User: What surface does this nanobody cover on its target, the Actinomycetes UPF0301 protein EFL95_06340?

Target: MEPVAGSLLVAAPTLADPNFARTIVLLLDAGNDGALGVVLNRPTELAVSSVLEPWAEVVSGPDVLFQGGPVETDSALAVADVAESWAEGEEPVGWRRVFASTGLVDLDAPVELLAPAFSSLRIFAGYAGWSAGQLEDEIAEGAWYVVPAEAGDPFLDDPSGLWSTVLRRQGGQLAMLATMPAEPGLN

Starting binder: EVQLVESGGGVVQPGGSLRLSCAASGFPLRYYGMHWVRQAPGKGPEWVSSINSFEGDTLYADSVKGRFTISRDNSKNTLYLQMNSLRPEDTALYYCARTRFIGFGFSYDPGSFAYSSQGTLVTVSS

The two are predicted to dock like this:
């Protein structure tokens, strides 16, 4: 599968980089100039209320920042799900579609204006970035599997099972990888 | 580290044109909202124009609509302001600025900046 906005990157079991081991990355942009994504399954202990207080009652649980990746960890970005009644080509104010009903949120906008459209919201500190050709090389080296995202993927209360869940829903050899322990040789 | 360095200022007669450049480093320009701001001698800062992330939608102050064009070249990580039909009241220090967050850059506060450059002087005089 070609990596595009709305794809998931699934870290291969052998990917040992501490920034990405056992991660699921949602691609927000991907093209000839590089790619941008957020790690979906690394919640932090930093409460949203401590850094982005107006958004604290709007985020999906848990109400903490998630670590989106190693780049610009002092900055933030957010994704939100909107009601399916928003047709393709219609976008609420301050929201830009990435895939299906999931899109980017304008965190600079007043929360009261935006929040009524959102059914789910997640805020990330930092992001994952790839320069031109880099993601394609990493995929060719077997570091990532590329699979479709589903609308609920960014918003799980407990994302600890997300890596396995995404692999299992693919079936076949990818589903078999979901049975591998986090540290090979255990169990 | 985030750095913004602009150039292209100078002296021009009324009705003339200039193109300002703002070279960005330390972040990928296409994912942030970018702005041009100006400050005339003895005055506070005035927002001029914005370009949002991704799609590159643009917004302009009423005082410059139809005369100025904001654009960017993501492959060169550079923002531009093409200024045509310049007037004496356009005389100012012009600087570029980046939004706080990845995303739109067009929020309900287009002057909300995390980073800005030093500026390049534009003087329009007869």
């Amino acid at each position: 599968m070609e990596p595009v906005a709305g794809s998931l990157l699934v870290a291969a079991p052998t990917l040992a980089d501490p920034n990405f081991a056992r991660t699921i990355v949602l691609l927000l942009d991907a093209g000839n100039d590089g790619a941008l994504g957020v790690v979906l399954n690394r919640p932090t202990e930093l409460a949203v209320s401590s850094v982005l207080e107006p958004w604290a009652e709007v985020v999906s649980g848990p109400d903490v920042l998630f670590q989106g990746g190693p780049v610009e960890t002092d900055s933030a970005l957010a994704v939100a799900d909107v009601a399916e009644s928003w047709a393709e080509g219609e976008e609420p104010v301050g929201w830009r579609r990435v895939f299906a009903s999931t899109g980017l949120v304008d965190l600079d906008a007043p929360v009261e204006l935006l929040a009524p459209a959102f059914s789910s919201l997640r805020i990330f500190a930092g992001y994952a970035g790839w320069s031109a050709g880099q993601l394609e090389d990493e995929i060719a080296e077997g570091a990532w599997y590329v699979v479709p995202a589903e609308a609920g993927d960014p918003f799980l209360d407990d994302p600890s099972g997300l890596w396995s869940t995404v692999l299992r829903r693919q079936g076949g050899q990818l589903a078999m990888l979901a049975t591998m322990p986090a540290e090979p040789g255990l169990n | 580290e985030v750095q913004l360095v602009e150039s292209g200022g100078g002296v021009v007669q009324p009705g003339g044109s200039l193109r300002l450049s703002c070279a960005a480093s330390g972040f990928p320009l296409r994912y942030y909202g970018m702005h041009w701001v100006r400050q005339a001698p003895g005055k506070g800062p005035e927002w001029v124009s914005s370009i949002n992330s991704f799609e590159g939608d643009t917004l302009y102050a009423d005082s410059v609509k139809g005369r100025f064009t904001i654009s960017r070249d993501n492959s060169k990580n550079t923002l531009y302001l093409q200024m045509n039909s310049l007037r004496p009241e356009d005389t100012a220090l012009y600087y570029c600025a980046r939004t706080r967050f990845i995303g739109f850059g067009f929020s309900y506060d287009p002057g909300s900046f995390a980073y800005s450059s030093q500026g390049t002087l534009v003087t329009v005089s007869s």

Expert: It covers strands bearing the target's hydrophobic L36, L77 and L104, along with nearby loops and the charged D29, E72, R96, D106 and D108. Numbering runs sequentially along each chain, without an antibody scheme. All structures and binding effects here are computed predictions, not laboratory measurements.

User: Binder Y32 hydrogen-bonds to target E72, F101 rests against target L52, A76, L107 and D108, and G105 has no stable partner. Is binding up, down or flat after Y32R, F101Y and G105S?

Expert: Up, as predicted, so this design becomes the parent sequence. R32 forms a salt bridge with target E72 and a hydrogen bond to S75, Y101 keeps the ring's contacts, and S105 hydrogen-bonds to target D106. Better polar pairing probably helps, though no mutation is isolated.

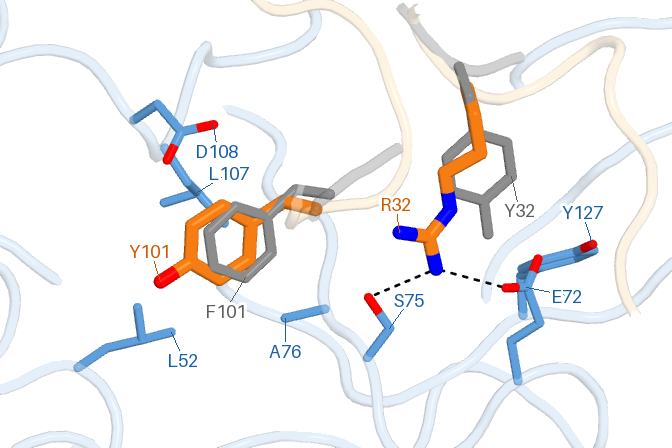
F101Y and Y32R near target L52, E72, S75 and D108, with old side chains gray, new ones orange and target residues blue. Only one of the repeated predictions is pictured each time, with dashes for its possible hydrogen bonds; the text follows the consensus of the predictions, so the two can differ.

User: Binder R30 pairs with target D29, F54 touches target D29 and L104, and Y101 lies against target L52 and L107. What's the verdict on R30N, F54G and Y101D?

Expert: Unfavourable, with far weaker predicted binding. The binder cannot be placed reliably, plausibly because two rings and a salt bridge disappear together.

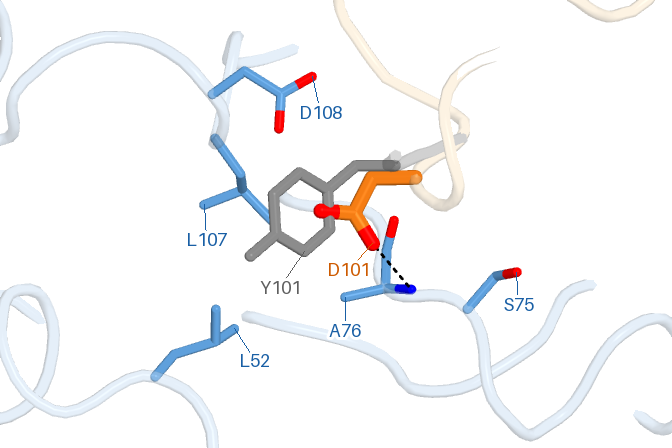
Y101D near target L52, A76, L107 and D108.

User: Binder P28 touches target Y127, L29 has no lasting contact, and F106 grazes target R96 and D106. Where does a design with P28V, L29V and F106R stand?

Expert: Ahead in predicted binding, making it the parent sequence. The valines contact little, while R106 makes a backbone hydrogen bond to target D106, and binder N74 gains a hydrogen bond to target D33. These may outweigh placing R106 near the target's similarly charged R96.

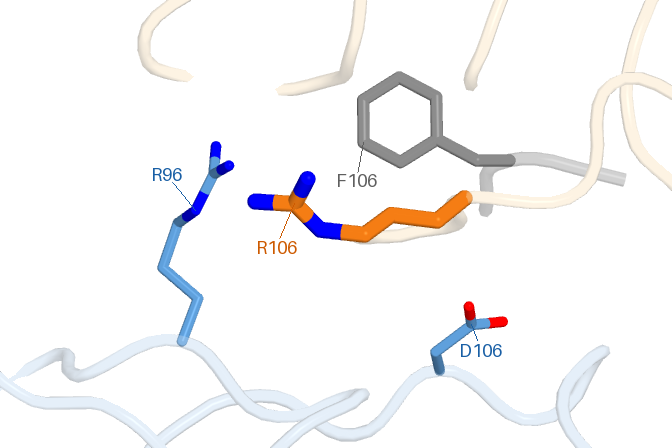
F106R beside target R96 and D106.

User: Binder E55 salt-bridges to target R96, and R100 makes a backbone hydrogen bond to target S75. How would E55D and R100K change engagement?

Expert: They weaken modelled engagement. D55 keeps the bridge, but K100 only skims target S75 and D108, suggesting that lysine seats this loop less well.

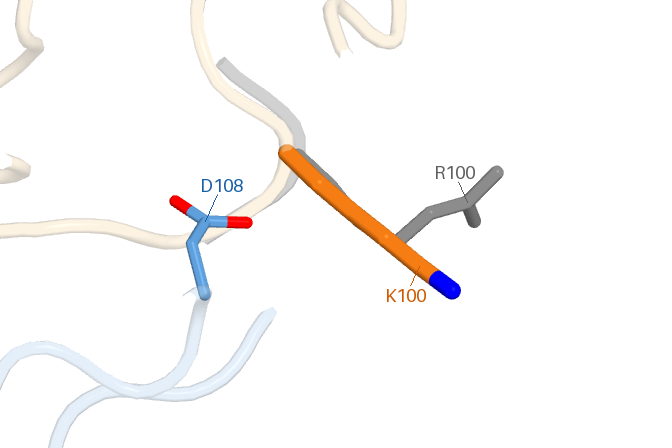
R100K beside target D108.

User: Binder R30 pairs with target D29, and I102 nestles among target S75, A76, L77 and Y127. Up, down or flat for R30Y and I102L?

Expert: Sharply down in the prediction. L102 keeps the same partners. Y30 replaces the salt bridge with a hydrogen bond, and binder Y31 loses hold of target D29. Lost charge pairing or leucine's different branching could be responsible.

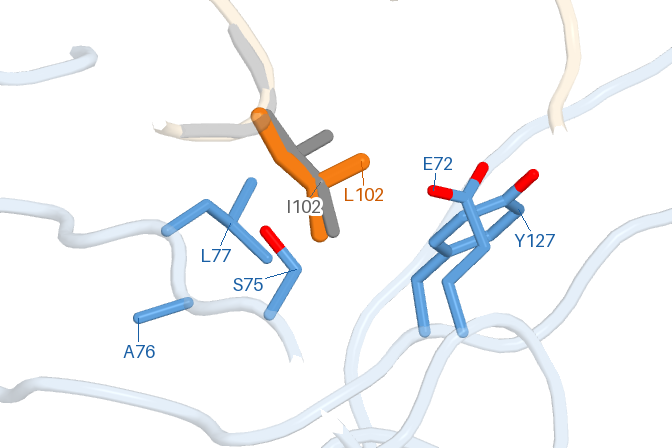
I102L among target S75, A76, L77 and Y127.

User: Binder V28 brushes target E72 and Y127, and E55 pairs with target R96. Would one anticipate weaker binding from V28P and E55D?

Expert: Yes, weaker binding is expected. Both positions keep their contacts, but binder N74 loses its bond to target D33, perhaps because proline shifts the neighbouring loops.

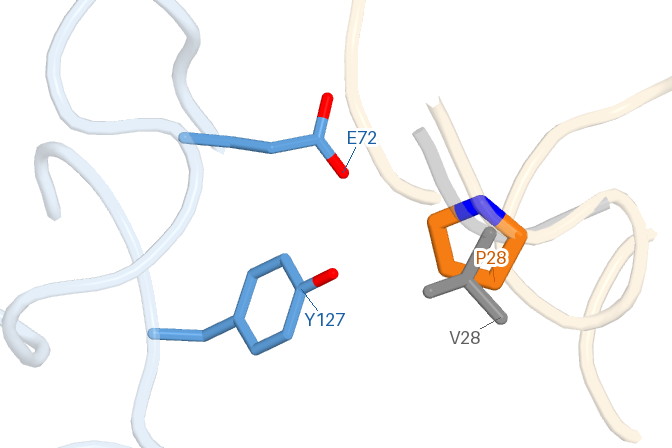
V28P near target E72 and Y127.

User: And binding after V28P and E55D together with G33S, at a binder position with no stable target contact?

Expert: Predicted to be down against the parent sequence. S33 finds no partner and the bond to target D33 is again missing, so serine appears to offer no rescue.

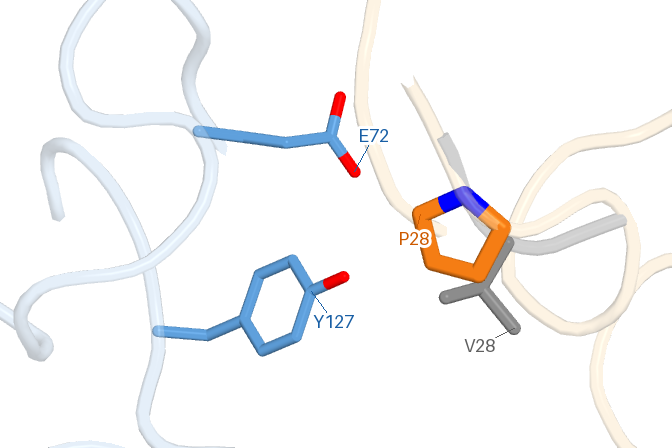
V28P with target E72 and Y127.

User: Binder Y31 hydrogen-bonds to target D29, N52 grazes target R96, and S105 now hydrogen-bonds to target D108. What's the verdict on Y31F, N52F and S105D?

Expert: Unfavourable, with much weaker computed binding. F31 still touches target L36 and Y127 but, lacking the hydroxyl, loses D29. Neither F52 nor D105 holds a contact, and the target's D106 and D108 may repel the new acid.

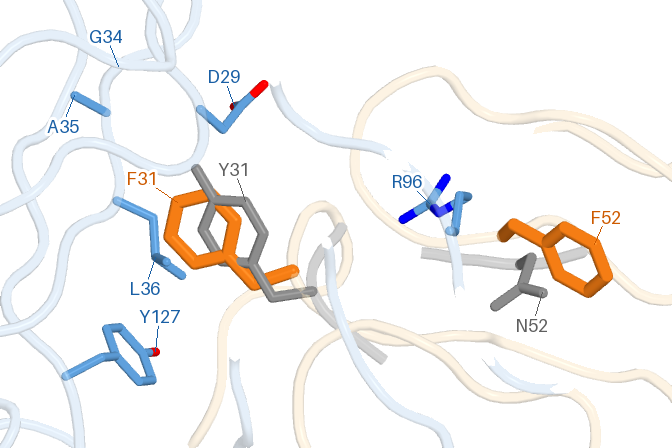
Y31F and N52F near target D29, L36, R96 and Y127.

User: Binder F54 lies against target D29, L36 and L104, while F104 covers target G94, W95, R96 and D106. Where do F54R and F104M leave the design?

Expert: Far behind the parent sequence in predicted binding. R54 shifts to target R96 and the R97 backbone, M104 loses target W95, and binder residues 105 to 107 lose contacts. Flat rings probably fit here better than flexible chains.

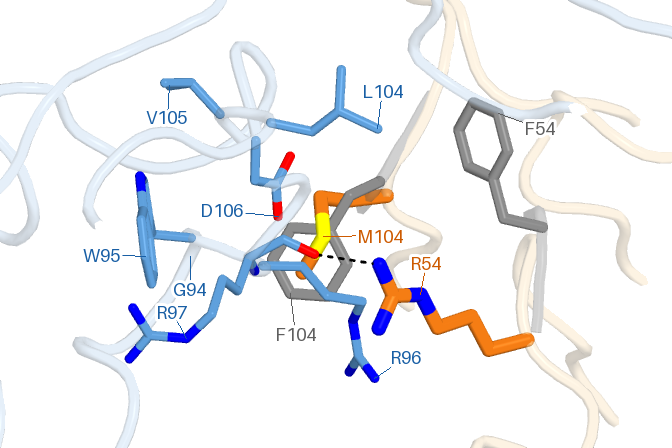
F104M and F54R near target W95, R96, R97 and L104.

User: Binder E55 bridges to target R96, while A114 has no steady partner. How would E55D and A114D change engagement?

Expert: They strengthen predicted engagement, and both join the parent sequence. Neither aspartate holds the target, but binder R98 and R100 regain salt bridges to target E72 and D108, respectively. The effect seems indirect, and since E55D also occurs in losing designs, it is not clearly helpful alone.

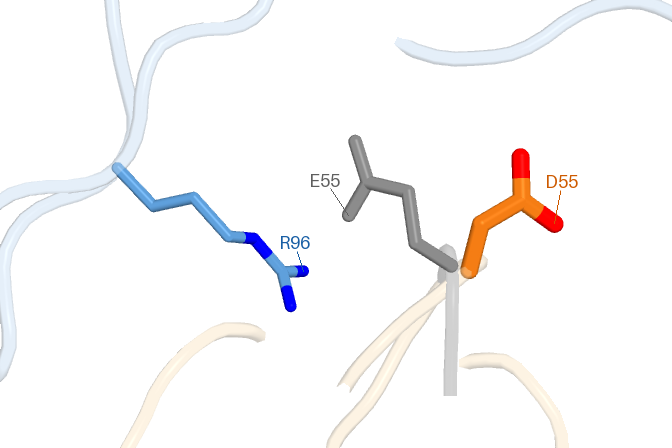
E55D beside target R96.

User: Binder Y31 contacts target D29 and L36, and S53 hydrogen-bonds to target R96. Up, down or flat for Y31E and S53Q?

Expert: Far down, as modelled. E31 turns to target Y127, and Q53 gives up target R96. An acid probably sits poorly near target D29, and glutamine may be too long to reproduce serine's bonds.

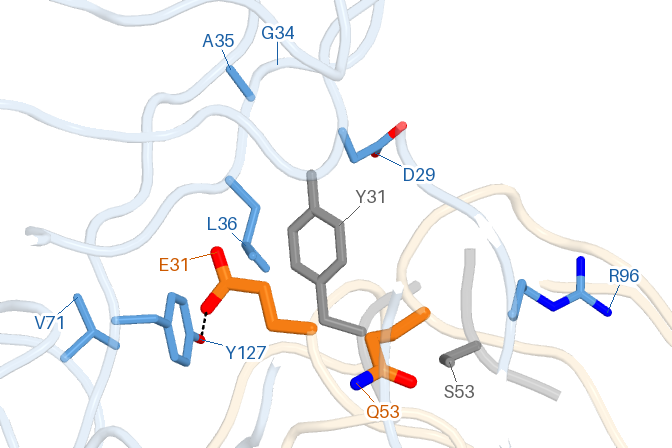
Y31E and S53Q near target D29, L36, R96 and Y127.

User: Binder N52 skims target R96, F54 touches target L28, D29 and L104, and R100 holds target S75 and D108. Should one expect weaker binding from N52R, F54P and R100G?

Expert: Yes, far weaker binding is predicted, and no dependable arrangement emerges. Proline and glycine remove contacting side chains and may also distort the loops.

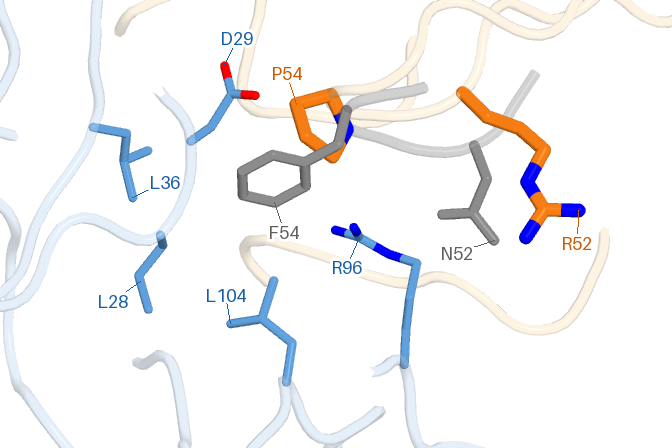
F54P and N52R near target L28, D29, R96 and L104.

User: Binder G26 grazes target E72, I102 sits against target S75, A76, L77 and Y127, and R106 has a backbone bond to target D106. Binding after G26R, I102S and R106G?

Expert: Steeply down in the prediction. R26 and G106 hold nothing. S102 still meets target S75 and A76 but loses L77 and Y127, so reduced hydrophobic burial is a likely contributor.

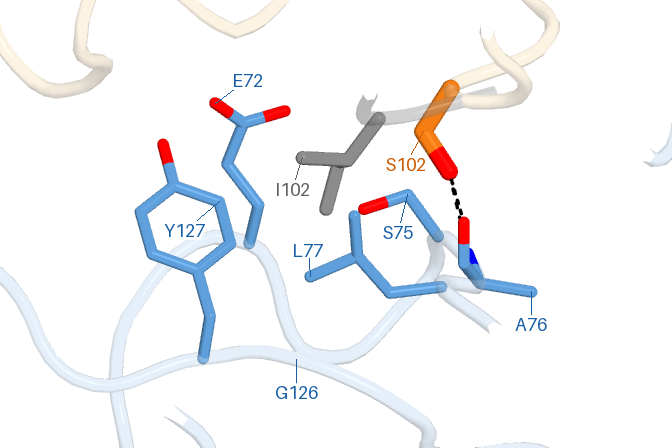
I102S among target S75, A76, L77 and Y127.

User: Binder F27 brushes target E72, S53 bonds to target R96, and R100 pairs with target D108. What's the verdict on F27L, S53Y and R100H?

Expert: Unfavourable, with much weaker modelled binding. L27 settles against target E72, Y53 trades target R96 for L104, and H100 keeps the backbone bond to target S75 without the salt bridge. The added packing apparently cannot replace those polar links.

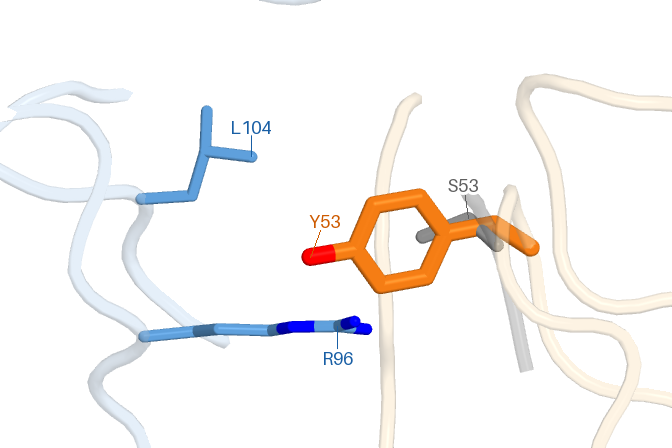
S53Y beside target R96 and L104.

User: Binder I102 lies against target L77 and Y127, while S105 bonds to target D108 and S112 just reaches it. Where does a design with I102H, S105E and S112R stand?

Expert: Far behind in predicted binding, although R112 gains a salt bridge to target D106. H102 keeps most contacts, E105 has no steady one, and binder R106 and S107 lose their earlier holds. Histidine may be too polar here, and glutamate may be repelled by the target's acidic loop.

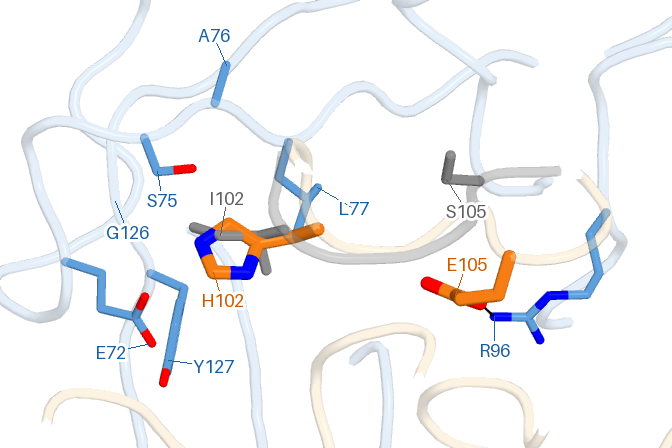
I102H and S105E with target E72, L77, R96 and Y127.

User: Binder R32 holds target E72 and S75, and Y101 touches target L52, L107 and D108. How would R32Y and Y101F change engagement?

Expert: They greatly weaken computed engagement. F101 keeps those partners, whereas Y32 loses target S75 and trades the E72 salt bridge for a hydrogen bond. The lost charge seems the likelier cause, though the mutations are not separated.

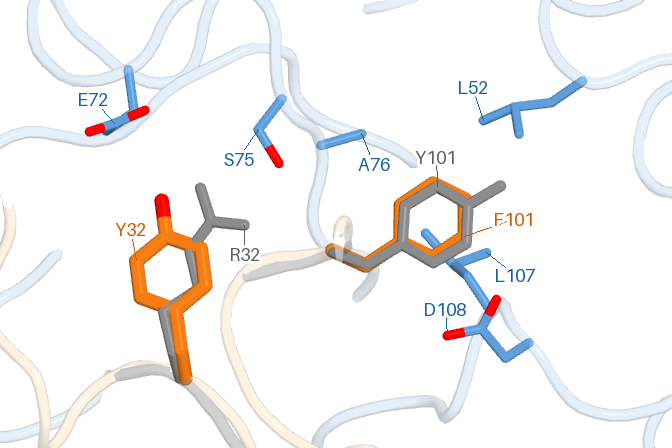
Y101F and R32Y near target L52, E72, S75 and D108.

User: Which design is best overall?

Expert: The one carrying P28V, L29V, Y32R, E55D, F101Y, G105S, F106R and A114D. It is predicted to bind far better than the start, with a confidently modelled interface.

Final binder: EVQLVESGGGVVQPGGSLRLSCAASGFVVRYRGMHWVRQAPGKGPEWVSSINSFDGDTLYADSVKGRFTISRDNSKNTLYLQMNSLRPEDTALYYCARTRYIGFSRSYDPGSFDYSSQGTLVTVSS

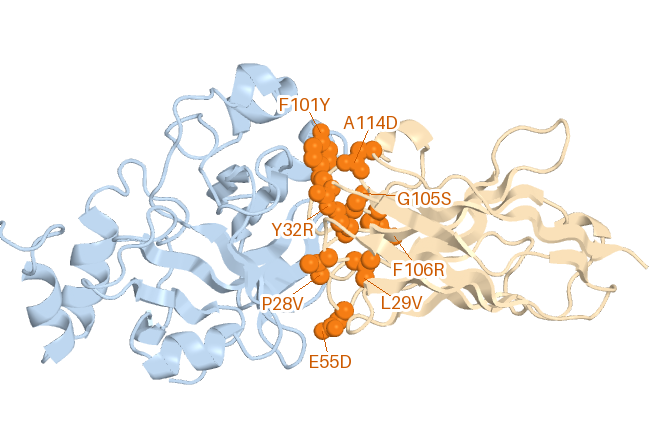
The final complex, with the target pale blue, the binder pale orange and side chains that differ from the start as orange spheres.

User: What does this target want from a binder?

Expert: The mutations come in groups, so each position's role is inferred. The predictions favour binder arginines facing the target's acids: R30 at D29, R32 and R98 at E72, and R100 at D108. For packing, they favour rings at binder positions 54, 101 and 104, and isoleucine at 102. Hydroxyls on binder Y31, S53 and S105 suit target D29, R96 and D108, respectively. The predictions disfavour acids at binder positions 31, 101 and 105, larger residues at 53, and giving up those arginines or hydrophobic side chains.